# Nanobody mutants against a Rhodobacterales UPF0102 protein

The target is the UPF0102 protein SAMN04488002_1415 from Rhodobacterales.

Target sequence: MSRTERGRTGYHAGIEAERSVARDYLRRGYTFAAHRFRGCGGEIDLVLRSGSQVVFVEVKQSRSHARAAERLGPHQMARLIETAREFVANEPHGQDTDMRFDVALVDGVGRVRVIENALDP

Starting nanobody, numbered sequentially along the chain: EVQLVESGGGVVQPGGSLRLSCAASGFLSELNLMYWYRQAAGIERELIASILRNGATDYVDSVKGRFTISRDNSENTMYLQMNSLRAEDTGLYYCAAVRLRGGKLSQYWGQGTLVTVSS

Predicted complex (target, then binder):
Amino acid sequence: MSRTERGRTGYHAGIEAERSVARDYLRRGYTFAAHRFRGCGGEIDLVLRSGSQVVFVEVKQSRSHARAAERLGPHQMARLIETAREFVANEPHGQDTDMRFDVALVDGVGRVRVIENALDP
Amino acid sequence: EVQLVESGGGVVQPGGSLRLSCAASGFLSELNLMYWYRQAAGIERELIASILRNGATDYVDSVKGRFTISRDNSENTMYLQMNSLRAEDTGLYYCAAVRLRGGKLSQYWGQGTLVTVSS
Repeated sequence: MSRTERGRTGYHAGIEAERSVARDYLRRGYTFAAHRFRGCGGEIDLVLRSGSQVVFVEVKQSRSHARAAERLGPHQMARLIETAREFVANEPHGQDTDMRFDVALVDGVGRVRVIENALDP
Repeated sequence: EVQLVESGGGVVQPGGSLRLSCAASGFLSELNLMYWYRQAAGIERELIASILRNGATDYVDSVKGRFTISRDNSENTMYLQMNSLRAEDTGLYYCAAVRLRGGKLSQYWGQGTLVTVSS
């Protein structure tokens, strides 16, 4: 993976934000499935389960939630979807798995805000 | 379901242009995301251009400024205009689309159209 790809999908400075988001989801009753799941098309920051539903989370970090609330770009969406399909290939229902795509915003003091269904406007 | 059919591939000299078409059998407006991959021999498939239902686009750096993706809902067709072609653009070009509805994700692929840029 190139430096450019690593810089766009996340790097070491963002891992604490990802861990904070994971803890936030666990407190809400989700179970952990994967952190930084890598497929051929990209990497997913977090994967959680709620029963048979799989939730894919992209973590965005900035000094405030307003700046971190930038929309996912089309390439980022495409990569996330392709990687999600690789993940669910091994789920009991395969490609029929109920999927949800969330964006989690983390501000400069570590507060988490979740935008559920960010890919289904 | 939705079928995608590519056309417009062929042989072209470096610096030339081609326009690829991806015709959909269903309503294009129901597709959340459409995109083009390319695959050269011995290389993994590369996502090169994508377009959202709202018209927003992205490109990989290697094609920015040379390729333009667009969609025409009235023609149920997505296009890839390729200008200033180079030998490294040679490959099989696939269109793909995604519909996400009620938590169910459906993905559709075309068969591919071959682009050869002779050096």

All structures here, and all verdicts on whether a mutation strengthens, weakens or preserves binding, are computed rather than measured.

## CDR3 and the CDR1 leucine

Is there any binding penalty from G103K? None is predicted, and no bonus either, so the starting design remains the running best. G103, in the binder's CDR3, forms a backbone-to-backbone hydrogen bond with target M99. Lysine keeps that bond and adds packing against target D98, but it also brings a positive charge near target R100. The gain and the repulsion may cancel.

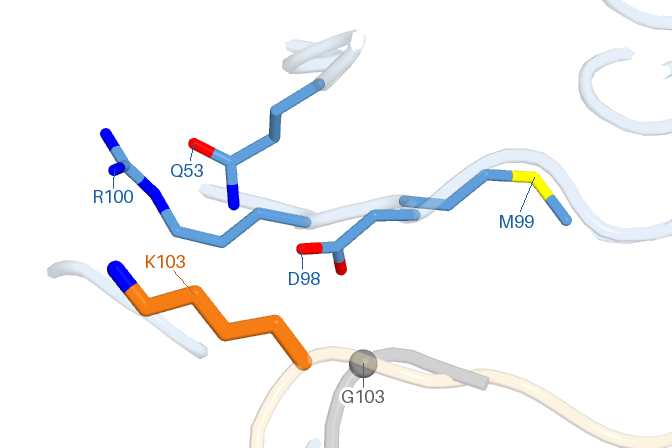
G103K near target D98, M99 and R100, with the old residue in gray, the new one in orange and the target's residues in blue. Only one of the repeated predictions is pictured each time, with dashes for its possible hydrogen bonds; some don't hold up in repeat predictions, and the text doesn't count them.

Does L33V improve complementarity with the target? No, predicted binding is about the same, and leucine stays. In CDR1, L33 rests against target P74, M77 and A78, while the shorter valine reaches only M77. A smaller hydrophobic side chain appears to be enough here.

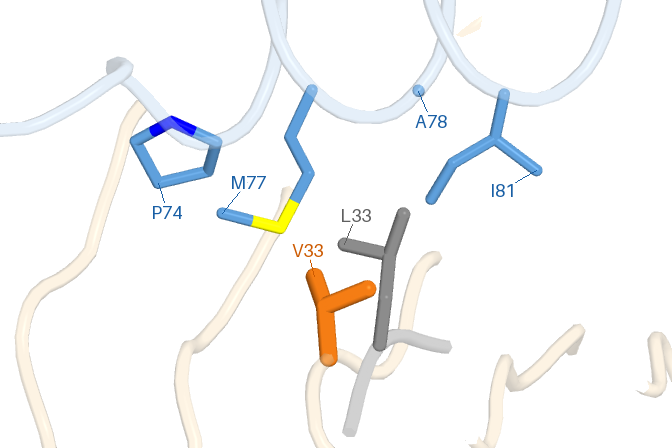
L33V beside target P74, M77, A78 and I81.

Is the L105D mutant a poorer binder than the running best? Yes, it is predicted to be far poorer. L105 in CDR3 lies against target I81, R85 and F101, and with aspartate the binder cannot be reliably placed. Even with an arginine nearby, a short, charged side chain is probably a poor cover for this largely nonpolar patch.

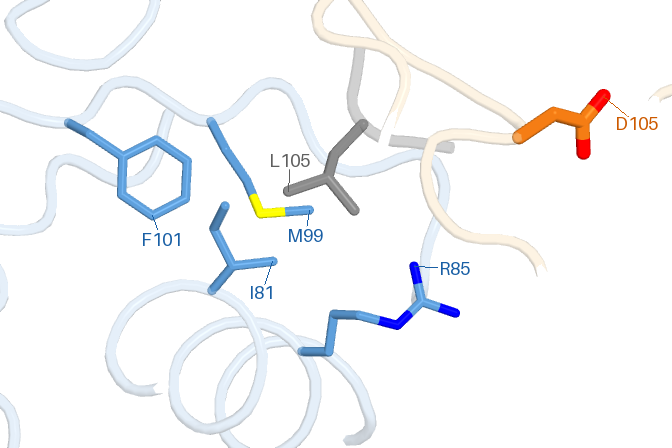
L105D laid onto the earlier design's pose, with target I81, R85, M99 and F101.

## Contacts across the CDRs

Would I51W, D58Q and G103S together compromise the binder's hold? Yes, the hold is expected to weaken. In CDR2, I51 only grazes target P74, while D58 lies against P74 and H75; G103 supplies the backbone bond to target M99. The mutant has no dependable modelled complex, and the loss cannot be assigned to any one mutation.

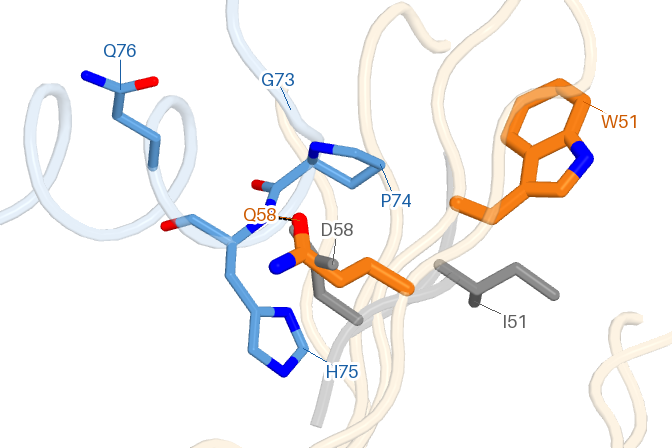
D58Q and I51W near target G73, P74, H75 and Q76.

Up, down or flat: where does binding go with N32K, L52F and L105E? Down, by prediction. Beforehand, the binder's N32 brushes target L119 and D120, L52 sits against target P74 and M77, and L105 covers the patch around target I81. The new contacts are uncertain. An acid at 105 recalls L105D, but either of the other mutations could contribute.

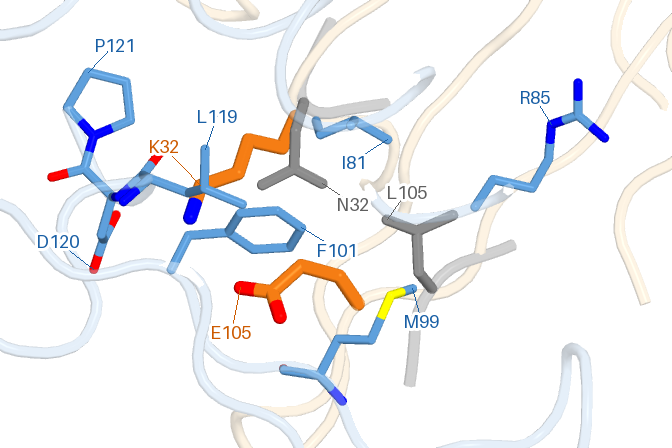
L105E and N32K with target I81, R85, F101, L119 and D120.

## CDR1 and CDR2 around target P74 and A78

Does Y35R carry a binding penalty? Yes, a large predicted one. Y35 in CDR1 makes only glancing contact with target A78, yet the arginine mutant has no well-defined position on the target. Losing so light a contact hardly explains the result. One possibility is that the site is too enclosed to keep a charge hydrated.

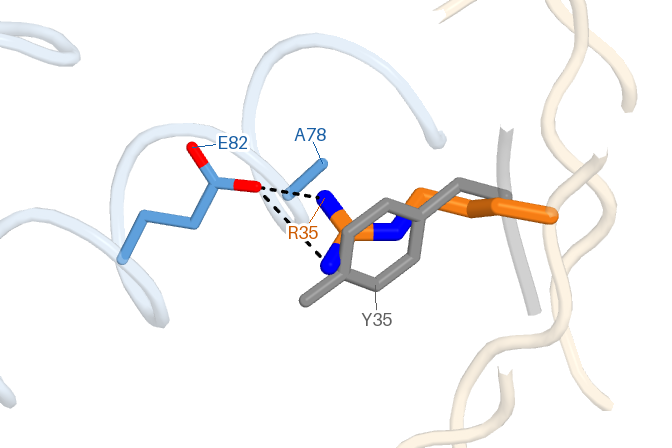
Y35R near target A78 and E82.

Does L33D make for a better fit at the interface? No, computed binding is much worse. Leucine's contacts with target P74, M77 and A78 are nonpolar, and no trustworthy arrangement emerges with aspartate. Since valine is tolerated, the trouble is more likely the charge than the shorter side chain.

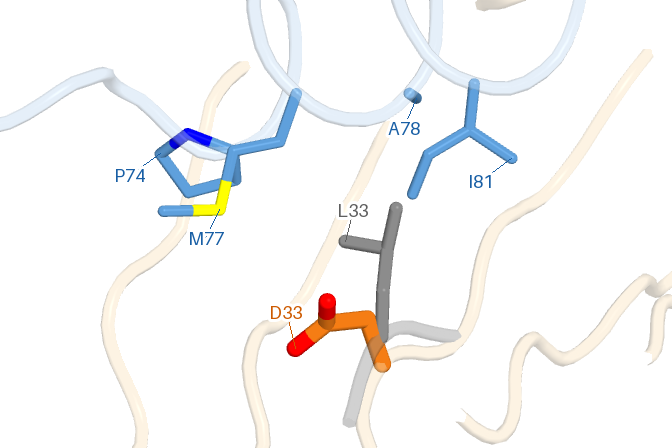
L33D laid onto the earlier design's pose, with target P74, M77, A78 and I81.

Is the L52D mutant a weaker binder than the running best? No, it is predicted to be a better one, and it becomes the running best. L52 in CDR2 touches target P74 and M77. Aspartate gives up M77, keeps P74 and forms a salt bridge with target R71. That pairing plausibly offsets the cost of bringing a charge to the interface.

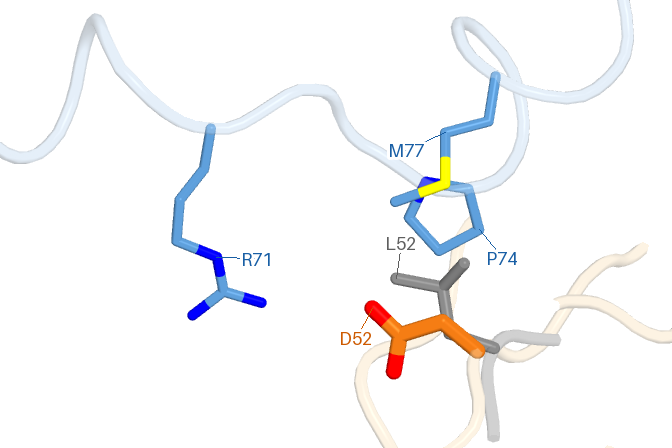
L52D beside target R71, P74 and M77.

Would A56V loosen the binder's grip? Probably not: the modelled grip stays about the same, and the mutant is set aside. A56 in CDR2 skims target R71 and P74, and the larger valine settles against P74. Elsewhere, the binder's L105 loses contact with target F101, so a small gain and a small loss may balance.

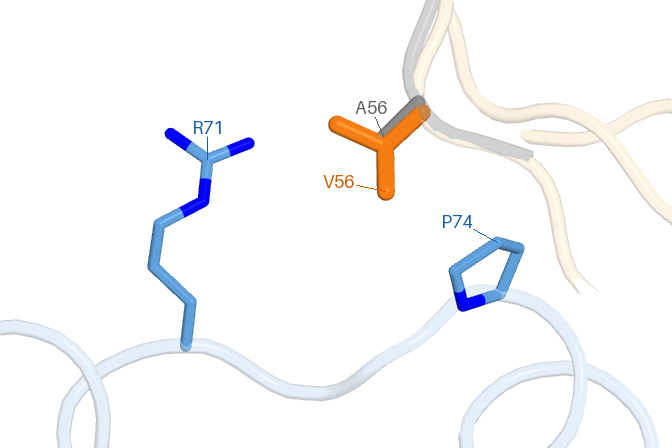
A56V next to target R71 and P74.

Is binding up, down or flat with N32F? Down, in the prediction. N32 in CDR1 sits at the fringe of target L119, D120 and P121, whereas phenylalanine presses against target I81 and L119. These contacts look favorable and do not explain the loss, a reminder that added hydrophobic packing need not improve a design.

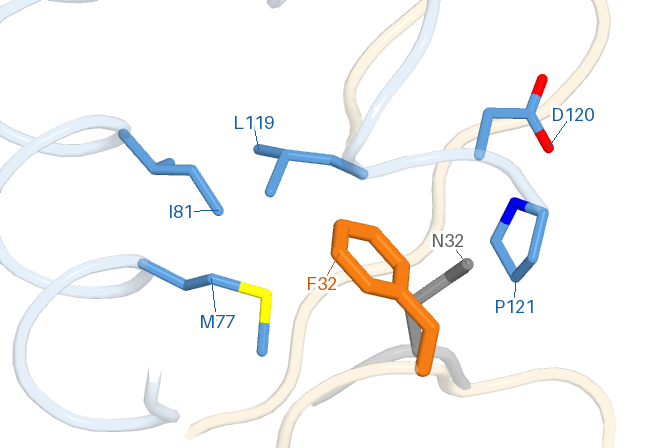
N32F among target M77, I81, L119, D120 and P121.

Is there a binding cost to S50V? Yes, a steep one is predicted. S50 in CDR2 nestles against target P74 and hydrogen-bonds to both the backbone and the side chain of target H75. With valine, the binder's placement becomes uncertain. Valine has no hydroxyl to form such bonds, and its branched shape may also crowd the site.

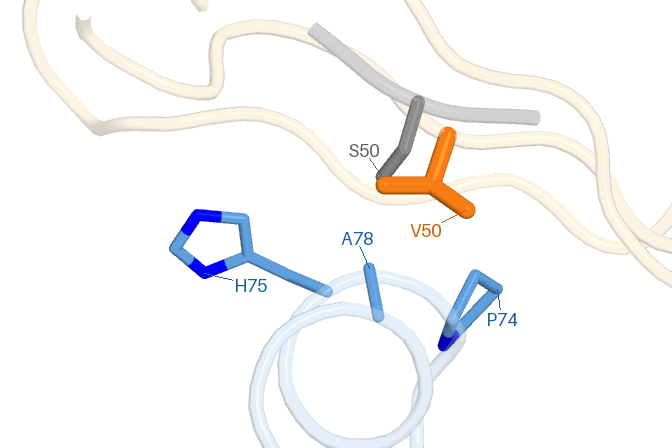
S50V beside target P74, H75 and A78.

Does Y35W improve the match between the two surfaces? No, predicted binding is essentially unchanged, and tyrosine stays. In the running best, which carries L52D, Y35 hydrogen-bonds to target E82. Tryptophan replaces that bond with packing against target A78 and E82, while the binder's L105 loses target F101. The exchange seems roughly even, and it suggests that bulk alone was not arginine's problem.

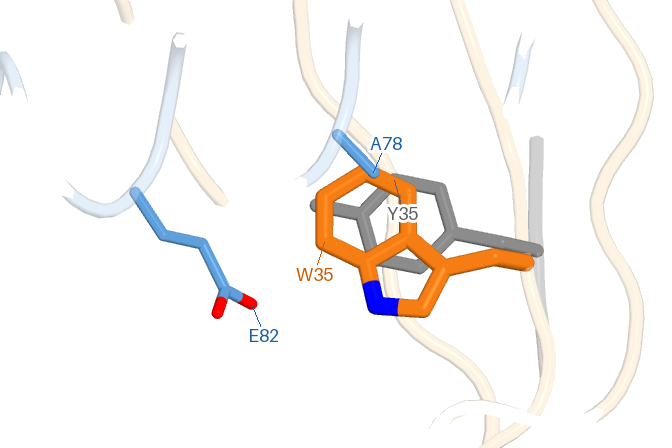
Y35W near target A78 and E82.

## The target's helix and neighboring loops

Does the mutant with N32D, G103N and K104I bind more poorly than the running best? Yes, far more poorly by prediction. Before the change, the binder's N32 lies near target L119, D120 and P121, G103 bonds to the backbone of target M99, and K104 grazes target D96. No reliable complex is obtained afterward. Adding an acid near D120 and removing a base near D96 could both be unfavorable, but their effects cannot be separated from that of G103N.

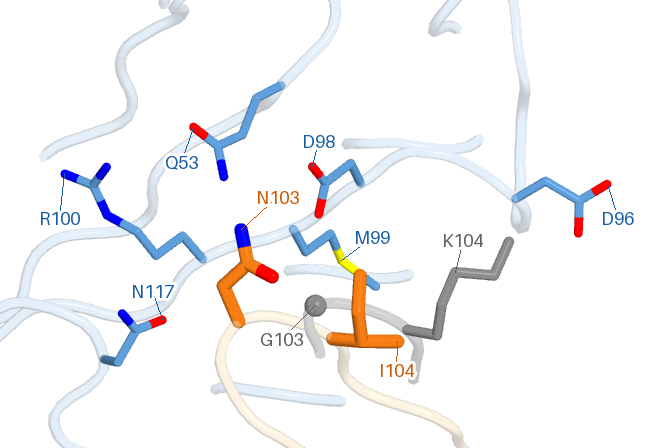
G103N and K104I with target D96, D98, M99 and R100.

Is Y35L likely to compromise the hold on the target? No, the hold is predicted to tighten, and Y35L joins L52D in the running best. Leucine gives up the hydrogen bond to target E82 and only brushes target A78. Elsewhere, the binder's R53 gains a salt bridge with target D120, while L105 loses target F101 and Q107 loses a hydrogen bond to target E82. The local contacts do not explain the gain; perhaps a smaller, uncharged side chain lets the binder settle differently.

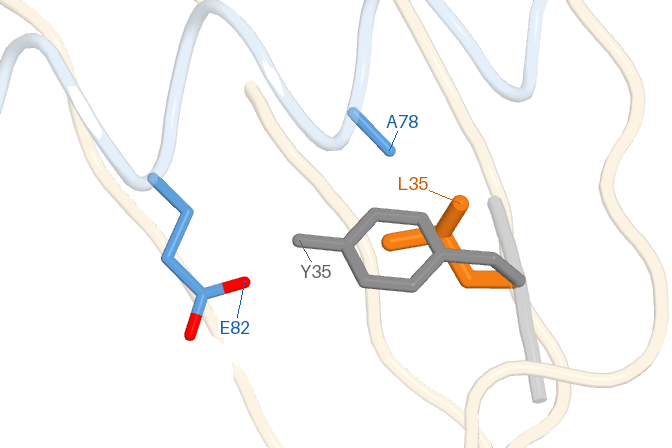
Y35L near target A78 and E82.

Does R53E send binding up or down, or leave it flat? Predicted binding goes sharply down. R53 in CDR2 forms the salt bridge with target D120, and the glutamate mutant finds no convincing bound position. Reversing the charge probably turns that attraction into repulsion.

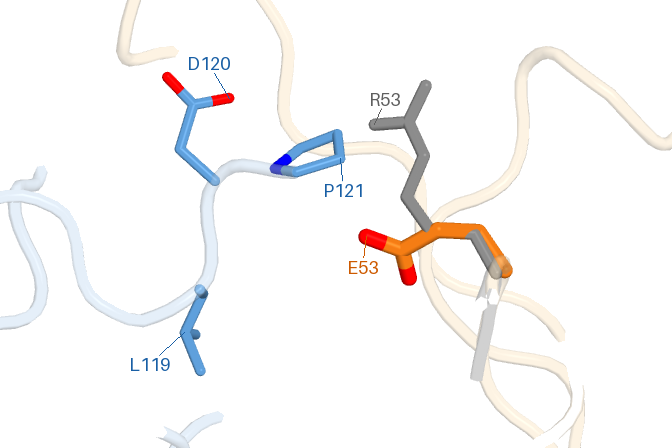
R53E beside target L119, D120 and P121.

Any binding penalty from combining G102K, K104S and L105R? Yes, the computed penalty is large. In CDR3, G102 and K104 lightly touch target D98 and D96 respectively, while L105 now lies against target I81, R85 and M99. The mutant's contacts cannot be read with confidence. Arginine at 105 would put a charge on a nonpolar patch beside the like-charged R85, a plausible cause that this combination does not isolate.

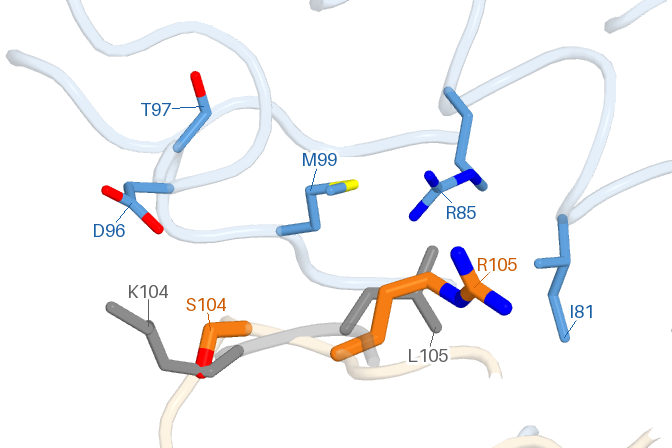
L105R and K104S laid onto the earlier design's pose, with target I81, R85, D96 and M99.

Do D52Y, A56V and Q107E together improve complementarity? Yes, predicted binding improves, and all three are kept. In the running best, D52 touches only target P74 and no longer shows its salt bridge to R71. Tyrosine spreads across target L72, G73, P74 and M77 and hydrogen-bonds to the L72 backbone. In CDR3, Q107 scarcely reaches target R85, whereas glutamate lies against it and forms a salt bridge.

V56 touches target P74 more lightly than alanine does, while the binder's N32 and L35 gain packing against target L119 and A78 respectively. A56V alone is neutral in an earlier background, so the contacts at 52 and 107 are the likelier explanation, though no single mutation can be credited.

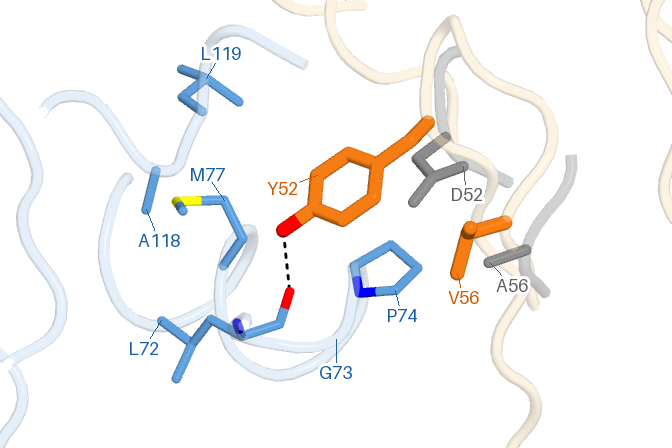
D52Y and A56V with target L72, G73, P74 and M77.

## The whole interface

The best design overall carries Y35L, L52Y, A56V and Q107E relative to the start. It is predicted to bind far better than the starting nanobody, and its interface is modelled with confidence.

Final sequence: EVQLVESGGGVVQPGGSLRLSCAASGFLSELNLMLWYRQAAGIERELIASIYRNGVTDYVDSVKGRFTISRDNSENTMYLQMNSLRAEDTGLYYCAAVRLRGGKLSEYWGQGTLVTVSS

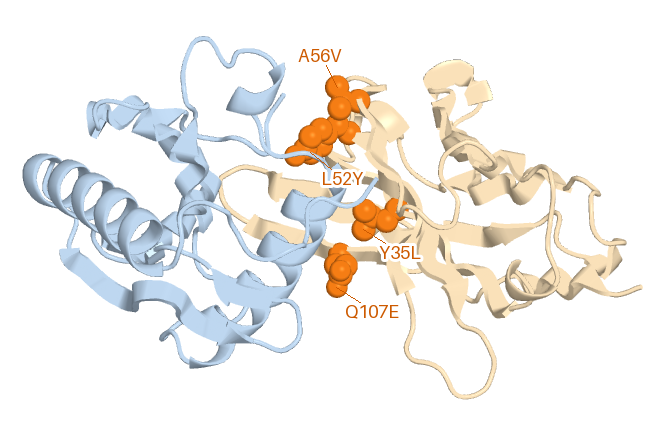
The final complex, with the target in pale blue, the binder in pale orange and the side chains that differ from the start as orange spheres.

What does this target want from a binder? The predictions favor hydrophobic side chains over its nonpolar surface: leucine or valine at binder position 33, leucine rather than an aromatic ring at 35, and leucine at 105 against target I81 and R85. The binder's V98 and L100 extend that cover over target I81, F101 and L119, though neither is varied here.

Around target P74 and H75, they favor a small hydrogen-bonding serine at binder position 50. Position 52 seems to reward a side chain that both packs and makes a polar contact, as aspartate does alone and tyrosine does in the final combination. Complementary charges complete the interface, with binder R53 facing target D120 and binder E107 facing target R85. Position 103 bonds to target M99 through its backbone, as either glycine or lysine.

The predictions argue against a charge at binder positions 33, 35 or 105, an acid at 53, phenylalanine at 32, and giving up the hydroxyl at 50.